# Designing a Minibinder Against a DUF4351 Domain-Containing Protein

The target is a DUF4351 domain-containing protein from Cyanophyceae.

Target sequence: MNIAPSERPRVKSECLRLLATLRLDPARMKMISGFVDTYLKLNAAEQEIFKTEIAKFEPVKQEVVMKIVTSWQLEGKQEIIIRQLNRKVGAIAPELQEQILQLPNTQLEDLGEALLDFNSQEDLVNWLQGV

Starting binder sequence: DDEALAEFLEKVLELLGKVPGFSPKELKGLKKALNYMVEQFDKLLESGDPDDEALEKIIAEADAIYKKNYKEAEKEEKEEKKQ

Structure prediction before any mutation:
Amino acid sequence: MNIAPSERPRVKSECLRLLATLRLDPARMKMISGFVDTYLKLNAAEQEIFKTEIAKFEPVKQEVVMKIVTSWQLEGKQEIIIRQLNRKVGAIAPELQEQILQLPNTQLEDLGEALLDFNSQEDLVNWLQGV
Amino acid sequence: DDEALAEFLEKVLELLGKVPGFSPKELKGLKKALNYMVEQFDKLLESGDPDDEALEKIIAEADAIYKKNYKEAEKEEKEEKKQ
Repeated sequence: MNIAPSERPRVKSECLRLLATLRLDPARMKMISGFVDTYLKLNAAEQEIFKTEIAKFEPVKQEVVMKIVTSWQLEGKQEIIIRQLNRKVGAIAPELQEQILQLPNTQLEDLGEALLDFNSQEDLVNWLQGV
Repeated sequence: DDEALAEFLEKVLELLGKVPGFSPKELKGLKKALNYMVEQFDKLLESGDPDDEALEKIIAEADAIYKKNYKEAEKEEKEEKKQ
């Protein structure tokens, strides 16, 4: 039997596995997977079980699901960094926010460290010009 | 295509019903929210490539539908028990 009623990470992984079989367009995949993520938030211990279940998937399905999971991680990181920037330098112009959302993961992490030393939005602009 | 998506949505709701804390009334609200989300997404697709802001707005509206339905279900249960 594949799913016990009380196992949140196993239910989440099974939902994503089924979603991967549909071969939906990327935007629909993001919307429906986001719905699942909204209602099945996992703690750290549950997240480890979730990763273990994903590792058991067929390689193609595993790749699809891991892209979804990686996207969630990037979005969470973006959200935190933008909140921190708003506190350090005030409201960020929409153009600058869009540039931040386009940064690859490693540059986003570098920004997270650099922003600790920012005193103004000009510092952000100068930093973004150097990437 | 549409038939496979509908079957998938019913299976997701069935699996969610196995999670502690999801009552039948909660699952009814989730079904309404999910159907709304899919319907709005199909409309958005007709206008081209959806952006992230539009998708997040649809999700937020679907969550509001879920929360409204959940509050109504709680109200119904309390009234039934007091009669």

Every structure here is a computed model, and every stated effect on binding comes from a computed interface score, not from an experiment.

## Helices 1, 2 and 3 and the loop at V19

Trial 1. The starting design is the first incumbent. V12 lies in the binder's helix 1 and L34 in its helix 2. The model gives no dependable placement of this binder on the target, so neither residue has a contact worth quoting. What does the double substitution V12W/L34I do?

Prediction: predicted affinity is lower, and the incumbent stays. The new binder is not reliably placed either, so contacts cannot explain the drop. Tryptophan is far bulkier than valine, while isoleucine only reshapes leucine's bulk. Bulk at position 12 may be the problem, but the two substitutions are not separated.

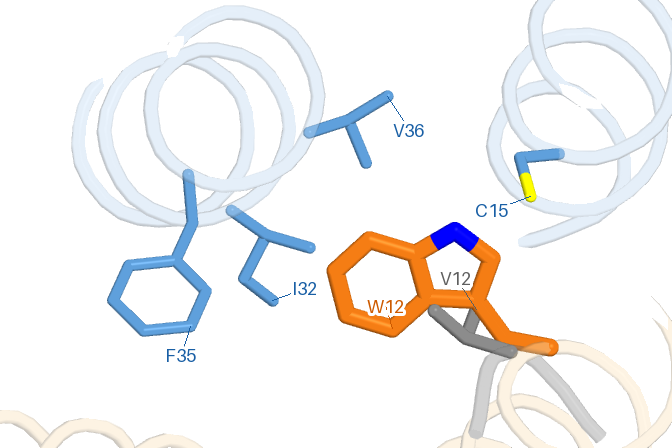
Close-up of V12W, with the old side chain in gray, the new one in orange and the target's C15, I32, F35 and V36 in blue. Only one of the repeated predictions is pictured each time, with dashes for its possible hydrogen bonds; the text goes by what most predictions agree on, which may be fewer bonds.

Trial 2. Y66 sits in the binder's helix 3, and its partners on the target are still unknown. What follows from Y66I, which swaps an aromatic ring for a smaller, purely greasy side chain?

Prediction: Y66I is predicted to diminish binding, so Y66 remains. No trustworthy contacts appear after the change. The likely loss is the tyrosine's ring, its hydroxyl group, or both.

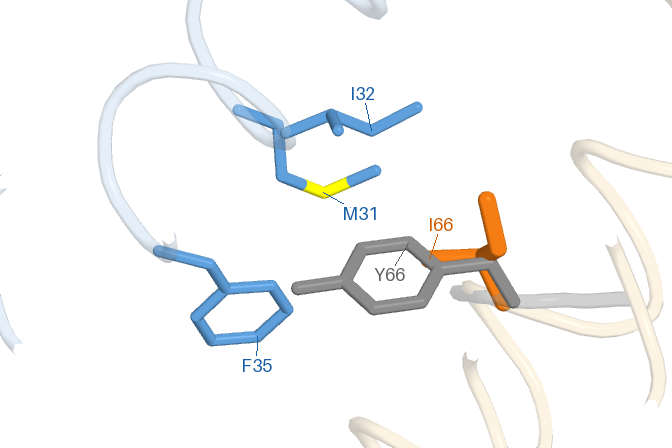
Close-up of Y66I, the old binder laid onto the new pose, with the target's M31, I32 and F35 drawn.

Trial 3. V19 lies in a loop of the binder, again with no firm contact to report. V19I adds a single carbon to a side chain that stays nonpolar. Does that matter?

Prediction: predicted affinity is essentially unchanged, and the incumbent keeps V19. The placement is still uncertain. The result is at least in line with how small the chemical change is.

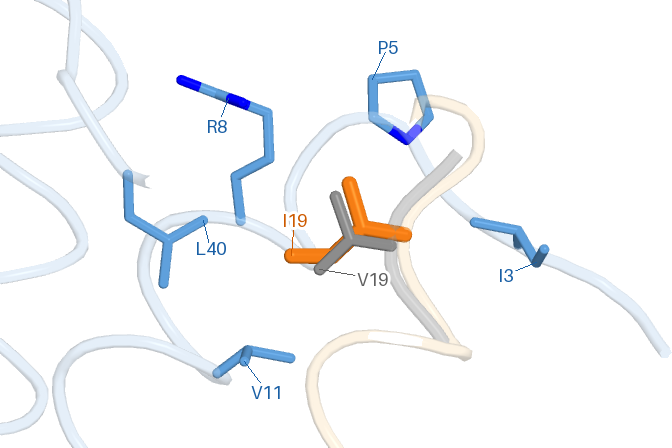
Close-up of V19I, with the target's I3, P5, R8, V11 and L40 drawn.

Trial 4. The same loop substitution now comes with a new one in helix 3: V19I/Y66E. Neither original residue has a dependable target contact. What is the effect of putting a negative charge where the binder's tyrosine was?

Prediction: the pair is expected to reduce affinity, and neither change is kept. V19I alone made no real difference, so Y66E probably carries the loss. Glutamate, like isoleucine in trial 2, lacks an aromatic ring, though the contacts remain too uncertain to confirm that reading.

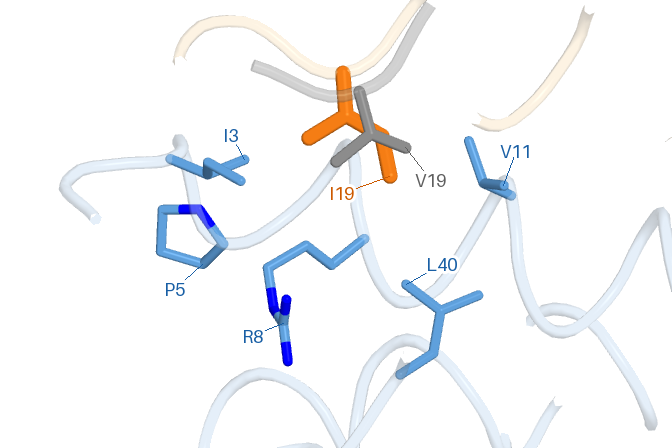
Close-up of V19I in the V19I/Y66E design, with the target's I3, P5, R8, V11 and L40 drawn.

## The middle helix

Trial 5. A33 is a small, nonpolar residue in the binder's helix 2, and what it meets on the target is not yet clear. What does A33D, which brings in a negative charge, do here?

Prediction: predicted affinity is lower, and A33 stays in the incumbent. The new residue's surroundings are no better defined. A charge placed among nonpolar neighbors would be costly, which is a plausible reason.

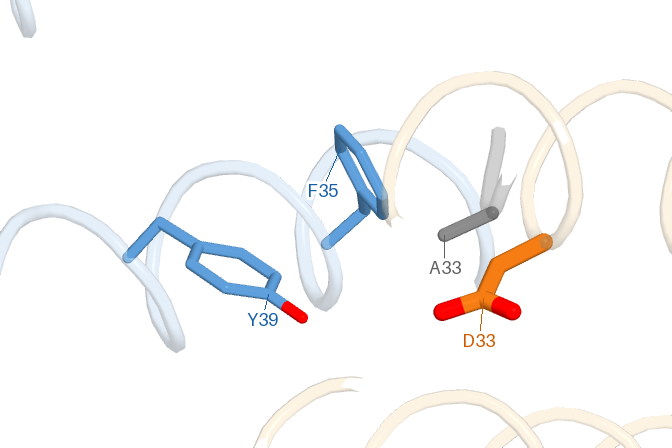
Close-up of A33D, with the target's F35 and Y39 drawn.

Trial 6. M37 is also in the binder's helix 2, with a long, flexible, nonpolar side chain and no reliable contact so far. M37K keeps the length but adds a positive charge. Is length enough?

Prediction: apparently not, as M37K is predicted to diminish binding. The incumbent is unchanged, and the placement is still unsettled. Since the two side chains are similar in length, the added charge is the likelier culprit.

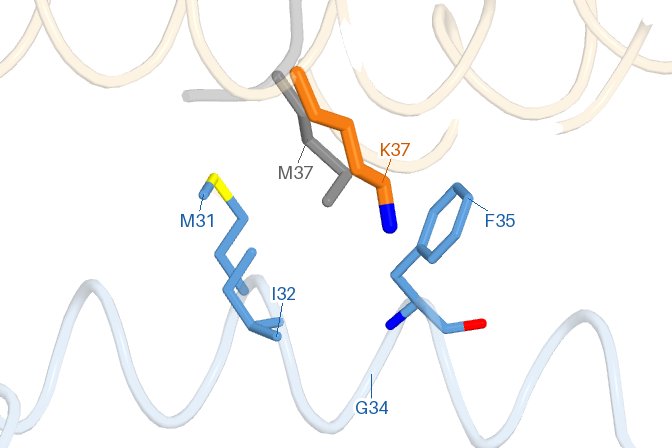
Close-up of M37K, with the target's M31, I32, G34 and F35 drawn.

## Helix 3 at D63, then helix 1

Trial 7. D63 is a negatively charged residue in the binder's helix 3, its role at the interface unresolved. D63T leaves a polar side chain but removes the charge. Can threonine stand in?

Prediction: D63T is expected to reduce affinity, and the aspartate is retained. No dependable contact shows what was lost. Polarity alone seems not to suffice, which may point to the charge.

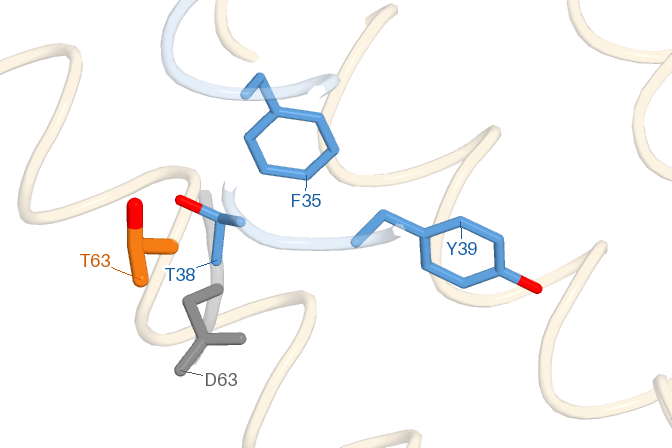
Close-up of D63T, with the target's F35, T38 and Y39 drawn.

Trial 8. L15 belongs to the binder's helix 1, and its target partners cannot yet be named. L15I keeps the same atoms but moves the branch closer to the backbone. Does shape matter when greasiness is conserved?

Prediction: predicted affinity falls, so L15 stays. With neither version reliably placed, the model does not show why. As size and polarity barely change, side-chain shape is the natural suspect.

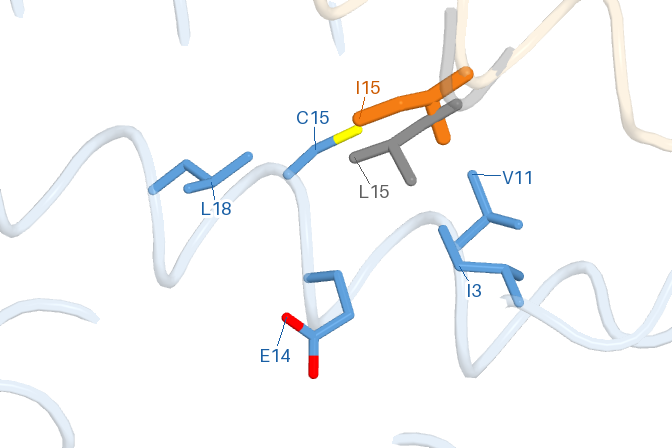
Close-up of L15I, with the target's I3, V11, E14, C15 and L18 drawn.

Trial 9. L5 is near the start of the binder's helix 1, with no firm contact assigned. What does L5H, a polar ring in place of a greasy chain, bring?

Prediction: binding is predicted to be weaker, and the incumbent keeps L5. The contacts are silent on the cause. Losing nonpolar character is one possible reason.

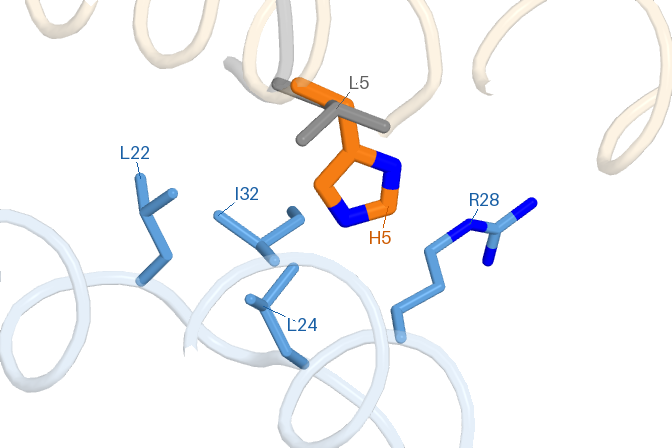
Close-up of L5H, with the target's L22, L24, R28 and I32 drawn.

## Helix 2, with partners in helix 1 and the loop

Trial 10. L15I returns, now joined by F41W in the binder's helix 2. Neither L15 nor F41 has a trustworthy contact in the incumbent. Does a larger aromatic ring at position 41 change the picture?

Prediction: L15I/F41W is expected to reduce affinity, and both original residues remain. Contacts after the change are as unclear as before. L15I was already unfavorable alone, so it may account for the loss, and the effect of F41W stays open.

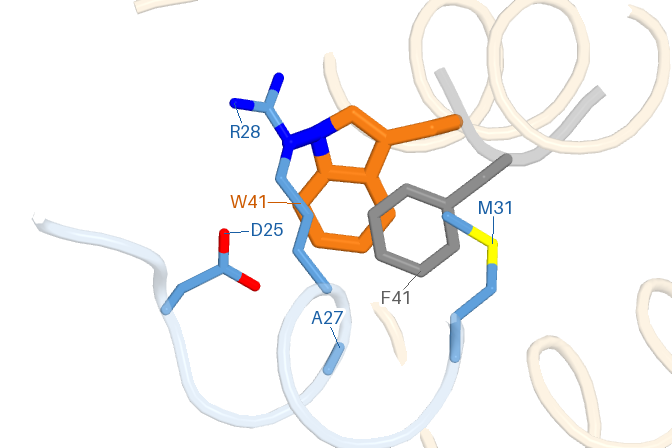
Close-up of F41W in the L15I/F41W design, with the target's D25, A27, R28 and M31 drawn.

Trial 11. V19F enlarges the loop residue, while L30R puts a positive charge in the binder's helix 2. The old residues' contacts are still undetermined. How does the pair V19F/L30R fare?

Prediction: predicted affinity is lower, and the incumbent is untouched. No reliable placement emerges. Either the extra bulk or the charge replacing a greasy side chain could be to blame, and nothing here tells them apart.

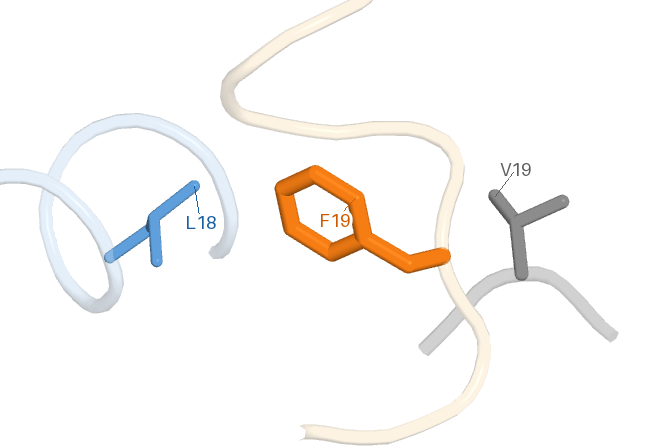
Close-up of V19F in the V19F/L30R design, the old binder laid onto the new pose, with the target's L18 drawn.

Trial 12. L30 is tested again in helix 2, this time alone and with a nonpolar replacement: L30M. Its target partners are still unknown. What does a more flexible greasy chain do?

Prediction: almost nothing, as predicted affinity holds steady. The incumbent keeps L30. The contacts remain undefined, but trading one nonpolar side chain for another of similar size is a mild change.

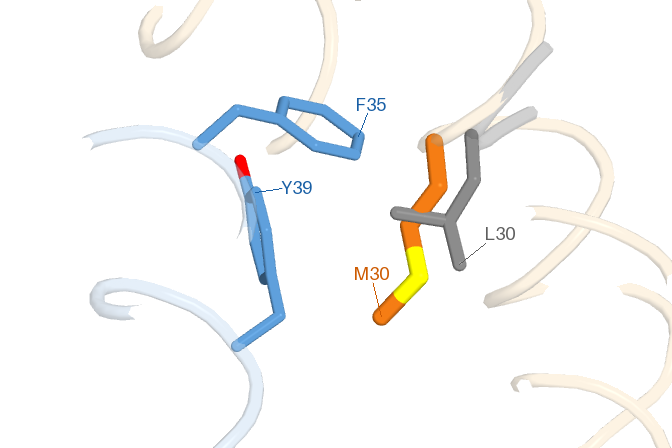
Close-up of L30M, with the target's F35 and Y39 drawn.

Trial 13. L45 lies further along the binder's helix 2, without a dependable contact. L45E replaces a greasy side chain with a negatively charged one. What does the charge meet?

Prediction: L45E is predicted to boost binding, and E45 is carried forward in a new incumbent. The binder now has a modelled placement that can be read. In it, E45 forms a salt bridge with the target's R28, although the target's D25, of like charge, is also close. The attraction to R28 probably outweighs that repulsion.

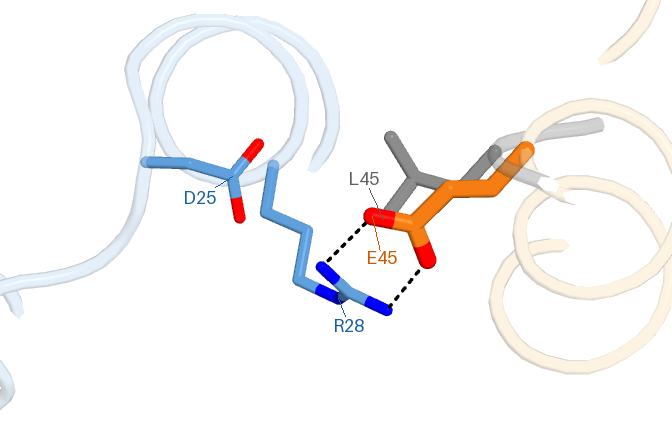
Close-up of L45E, with the target's D25 and R28 drawn.

Trial 14. In the E45 incumbent, the binder's L30 rests against the target's F35 and Y39, while V38, also in helix 2, only grazes the target's M31. What does L30M/V38M do?

Prediction: the pair is expected to enhance affinity, and both methionines join the incumbent. M30 keeps Y39 but no longer leans on F35, while M38 makes fuller contact with M31. Elsewhere, the binder's D52 trades its salt bridge with the target's K30 for closer packing there. The longer side chain at 38 may be what helps, especially as L30M alone was neutral in the earlier background, but the pair is not separated here.

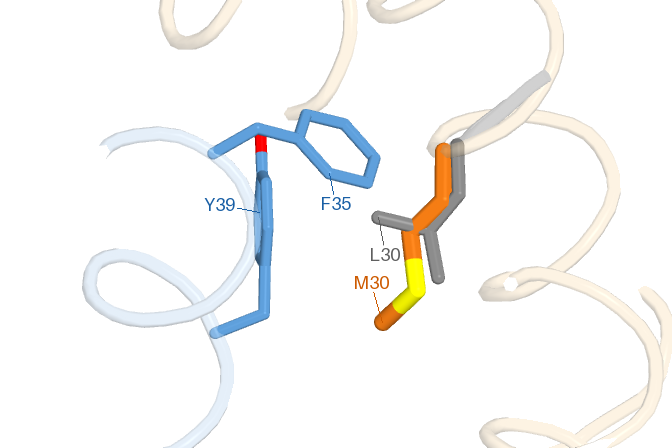
Close-up of L30M in the L30M/V38M design, with the target's F35 and Y39 drawn.

## Helix 1 at position 16

Trial 15. L16 is in the binder's helix 1, where it touches the target's L40. L16F exchanges it for a larger, aromatic side chain. Is there room?

Prediction: predicted affinity is much higher, and F16 is carried forward. The ring reaches the target's C15, V36 and Y39 as well as L40. The binder's M30 and A33 now rest on F35, and L55 on M31, while P20 loses E7 and F22 loses L40. The likely reason is the greater nonpolar surface that F16 buries.

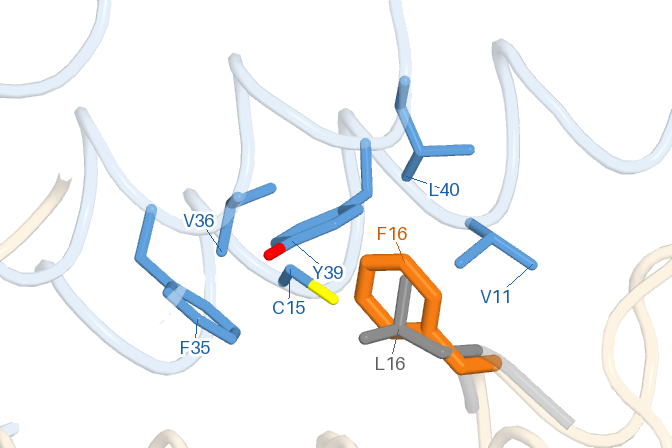
Close-up of L16F, with the target's V11, C15, F35, V36, Y39 and L40 drawn.

## Helix 3 at D63 and K71

Trial 16. With the placement readable, the binder's D63 is seen to hydrogen-bond to the target's Y39. What happens with D63I, which is nonpolar and cannot make that bond through its side chain?

Prediction: predicted affinity is far lower, and D63 stays. I63 lies against the target's T38 instead. The binder's D52 and L55 also lose contact with K30, and L55 with M31. The missing hydrogen bond is a likely part of the cause, alongside these wider losses.

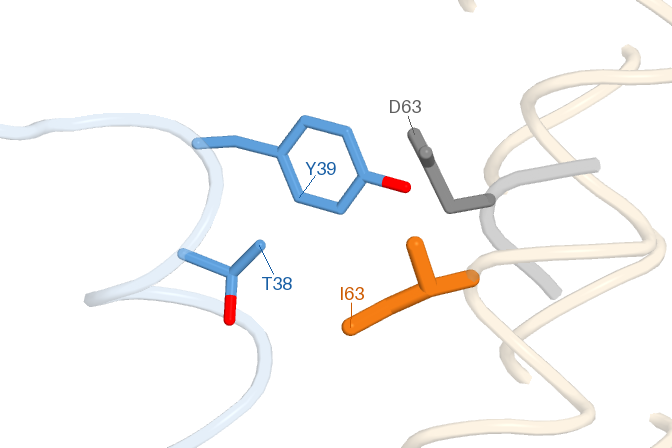
Close-up of D63I, with the target's T38 and Y39 drawn.

Trial 17. K71 is farther along the binder's helix 3 and has no lasting contact with the target. K71A removes its long, charged side chain. Does the interface notice?

Prediction: hardly, since predicted affinity is about the same. The incumbent keeps K71. A71 has no lasting target contact either, which fits the lack of effect.

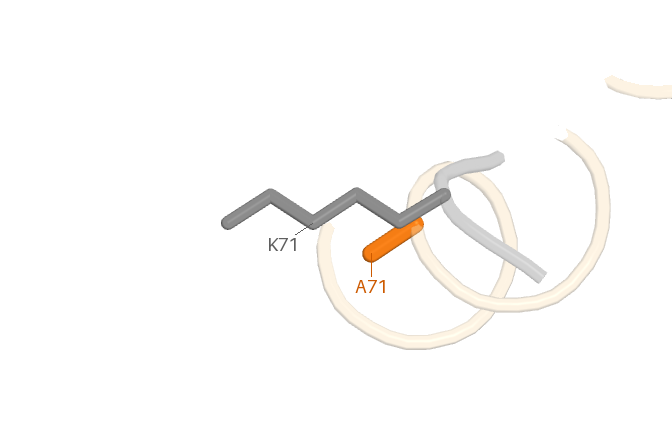
Close-up of K71A, where no target residue is close enough to be drawn.

## Position 33 again, with helix 3

Trial 18. The binder's A33 now has a known partner, the target's F35. A33H offers a larger ring that can also hydrogen-bond. Is more contact better contact?

Prediction: A33H is predicted to diminish binding, and the alanine remains. H33 does gain contact and a hydrogen bond with Y39 while keeping F35, and the binder's F16 and P20 pick up neighbors too. Against that, D52 loses K30, I58 loses M31 and I59 loses G34. The larger side chain may disturb the fit of helix 3, though contacts alone do not settle it.

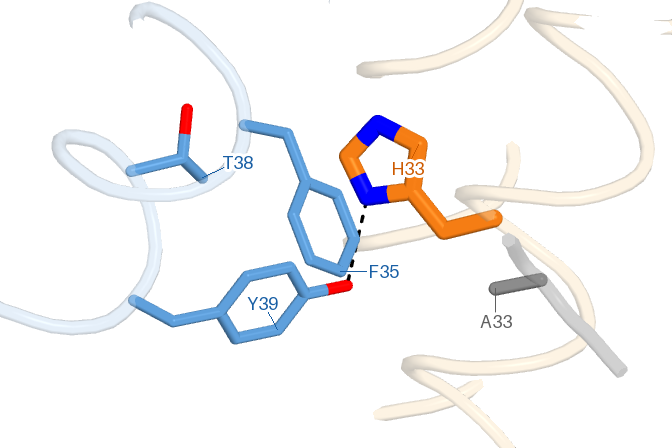
Close-up of A33H, with the target's F35, T38 and Y39 drawn.

Trial 19. A33H is paired with Y70F, which strips a hydroxyl from a helix 3 residue that has no lasting target contact. A33 still rests on the target's F35. Does A33H/Y70F behave differently?

Prediction: the double substitution is expected to reduce affinity, and neither change is adopted. H33 again meets F35 and Y39, and F70 touches nothing lasting. D52 and I58 once more lose their partners. A33H was unfavorable alone, so it probably explains the result, while Y70F is not tested by itself.

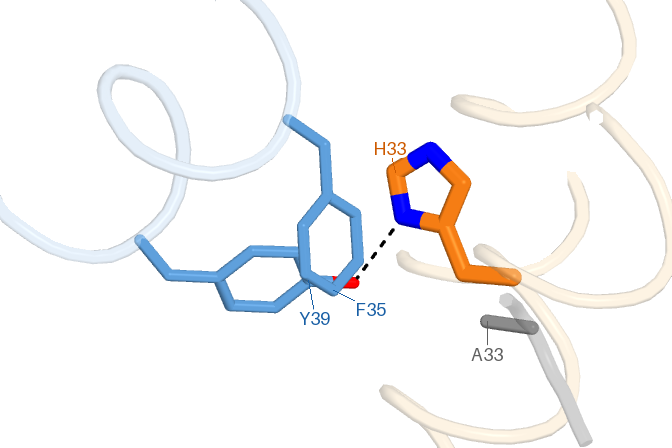
Close-up of A33H in the A33H/Y70F design, with the target's F35 and Y39 drawn.

## The whole interface

The best design overall is the one reached in trial 15, carrying L16F, L30M, V38M and L45E. Its predicted affinity is far higher than the starting design's, and its modelled placement is well defined.

Final binder sequence: DDEALAEFLEKVLELFGKVPGFSPKELKGMKKALNYMMEQFDKLEESGDPDDEALEKIIAEADAIYKKNYKEAEKEEKEEKKQ

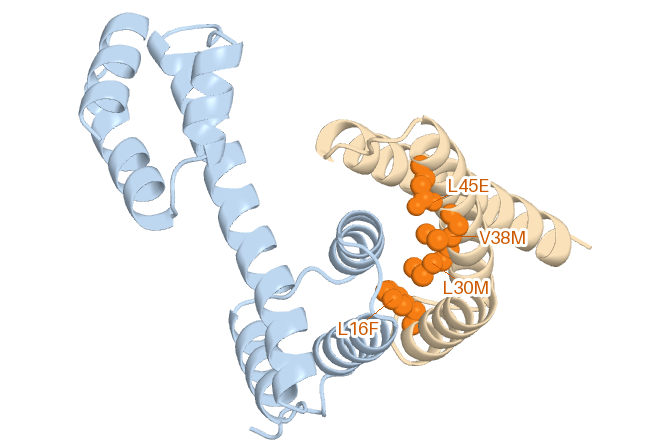
The whole final complex, with the target in pale blue, the binder in pale orange and the side chains that differ from the start as orange spheres.

## What this target wants from a binder

The predictions favor a broad nonpolar face with a few well-placed charges. On the binder's helix 1, F8, L15 and F16 cover the target's greasy residues from C15 to L22, along with I32, V36, Y39 and L40. A large aromatic suits position 16, and leucine is preferred to isoleucine at 15. In the loop, V19 tolerates isoleucine, while phenylalanine there was tried only alongside L30R.

On helix 2, the predictions favor nonpolar side chains facing the target's M31, I32 and F35. Position 33 should stay small, since both aspartate and histidine score worse, and position 37 should stay uncharged. Methionine at 30 and 38 helps as a pair, with each one's share unproven. At the far end of this helix, negative charge pays: D42 and E45 both form salt bridges with the target's R28.

On helix 3, L55, I58 and I59 lie against M31 and its neighbors, and D52 meets the oppositely charged K30. D63 should remain aspartate, as neither threonine nor isoleucine replaces it. Y66, which rests on the target's Y39, should keep its aromatic ring, given that isoleucine is unfavorable and glutamate probably is too. Position 71, which touches nothing, is free to vary at least to alanine.

What to avoid, on these predictions, is charge against the nonpolar center, bulk at position 33, and the assumption that an added contact must mean stronger binding.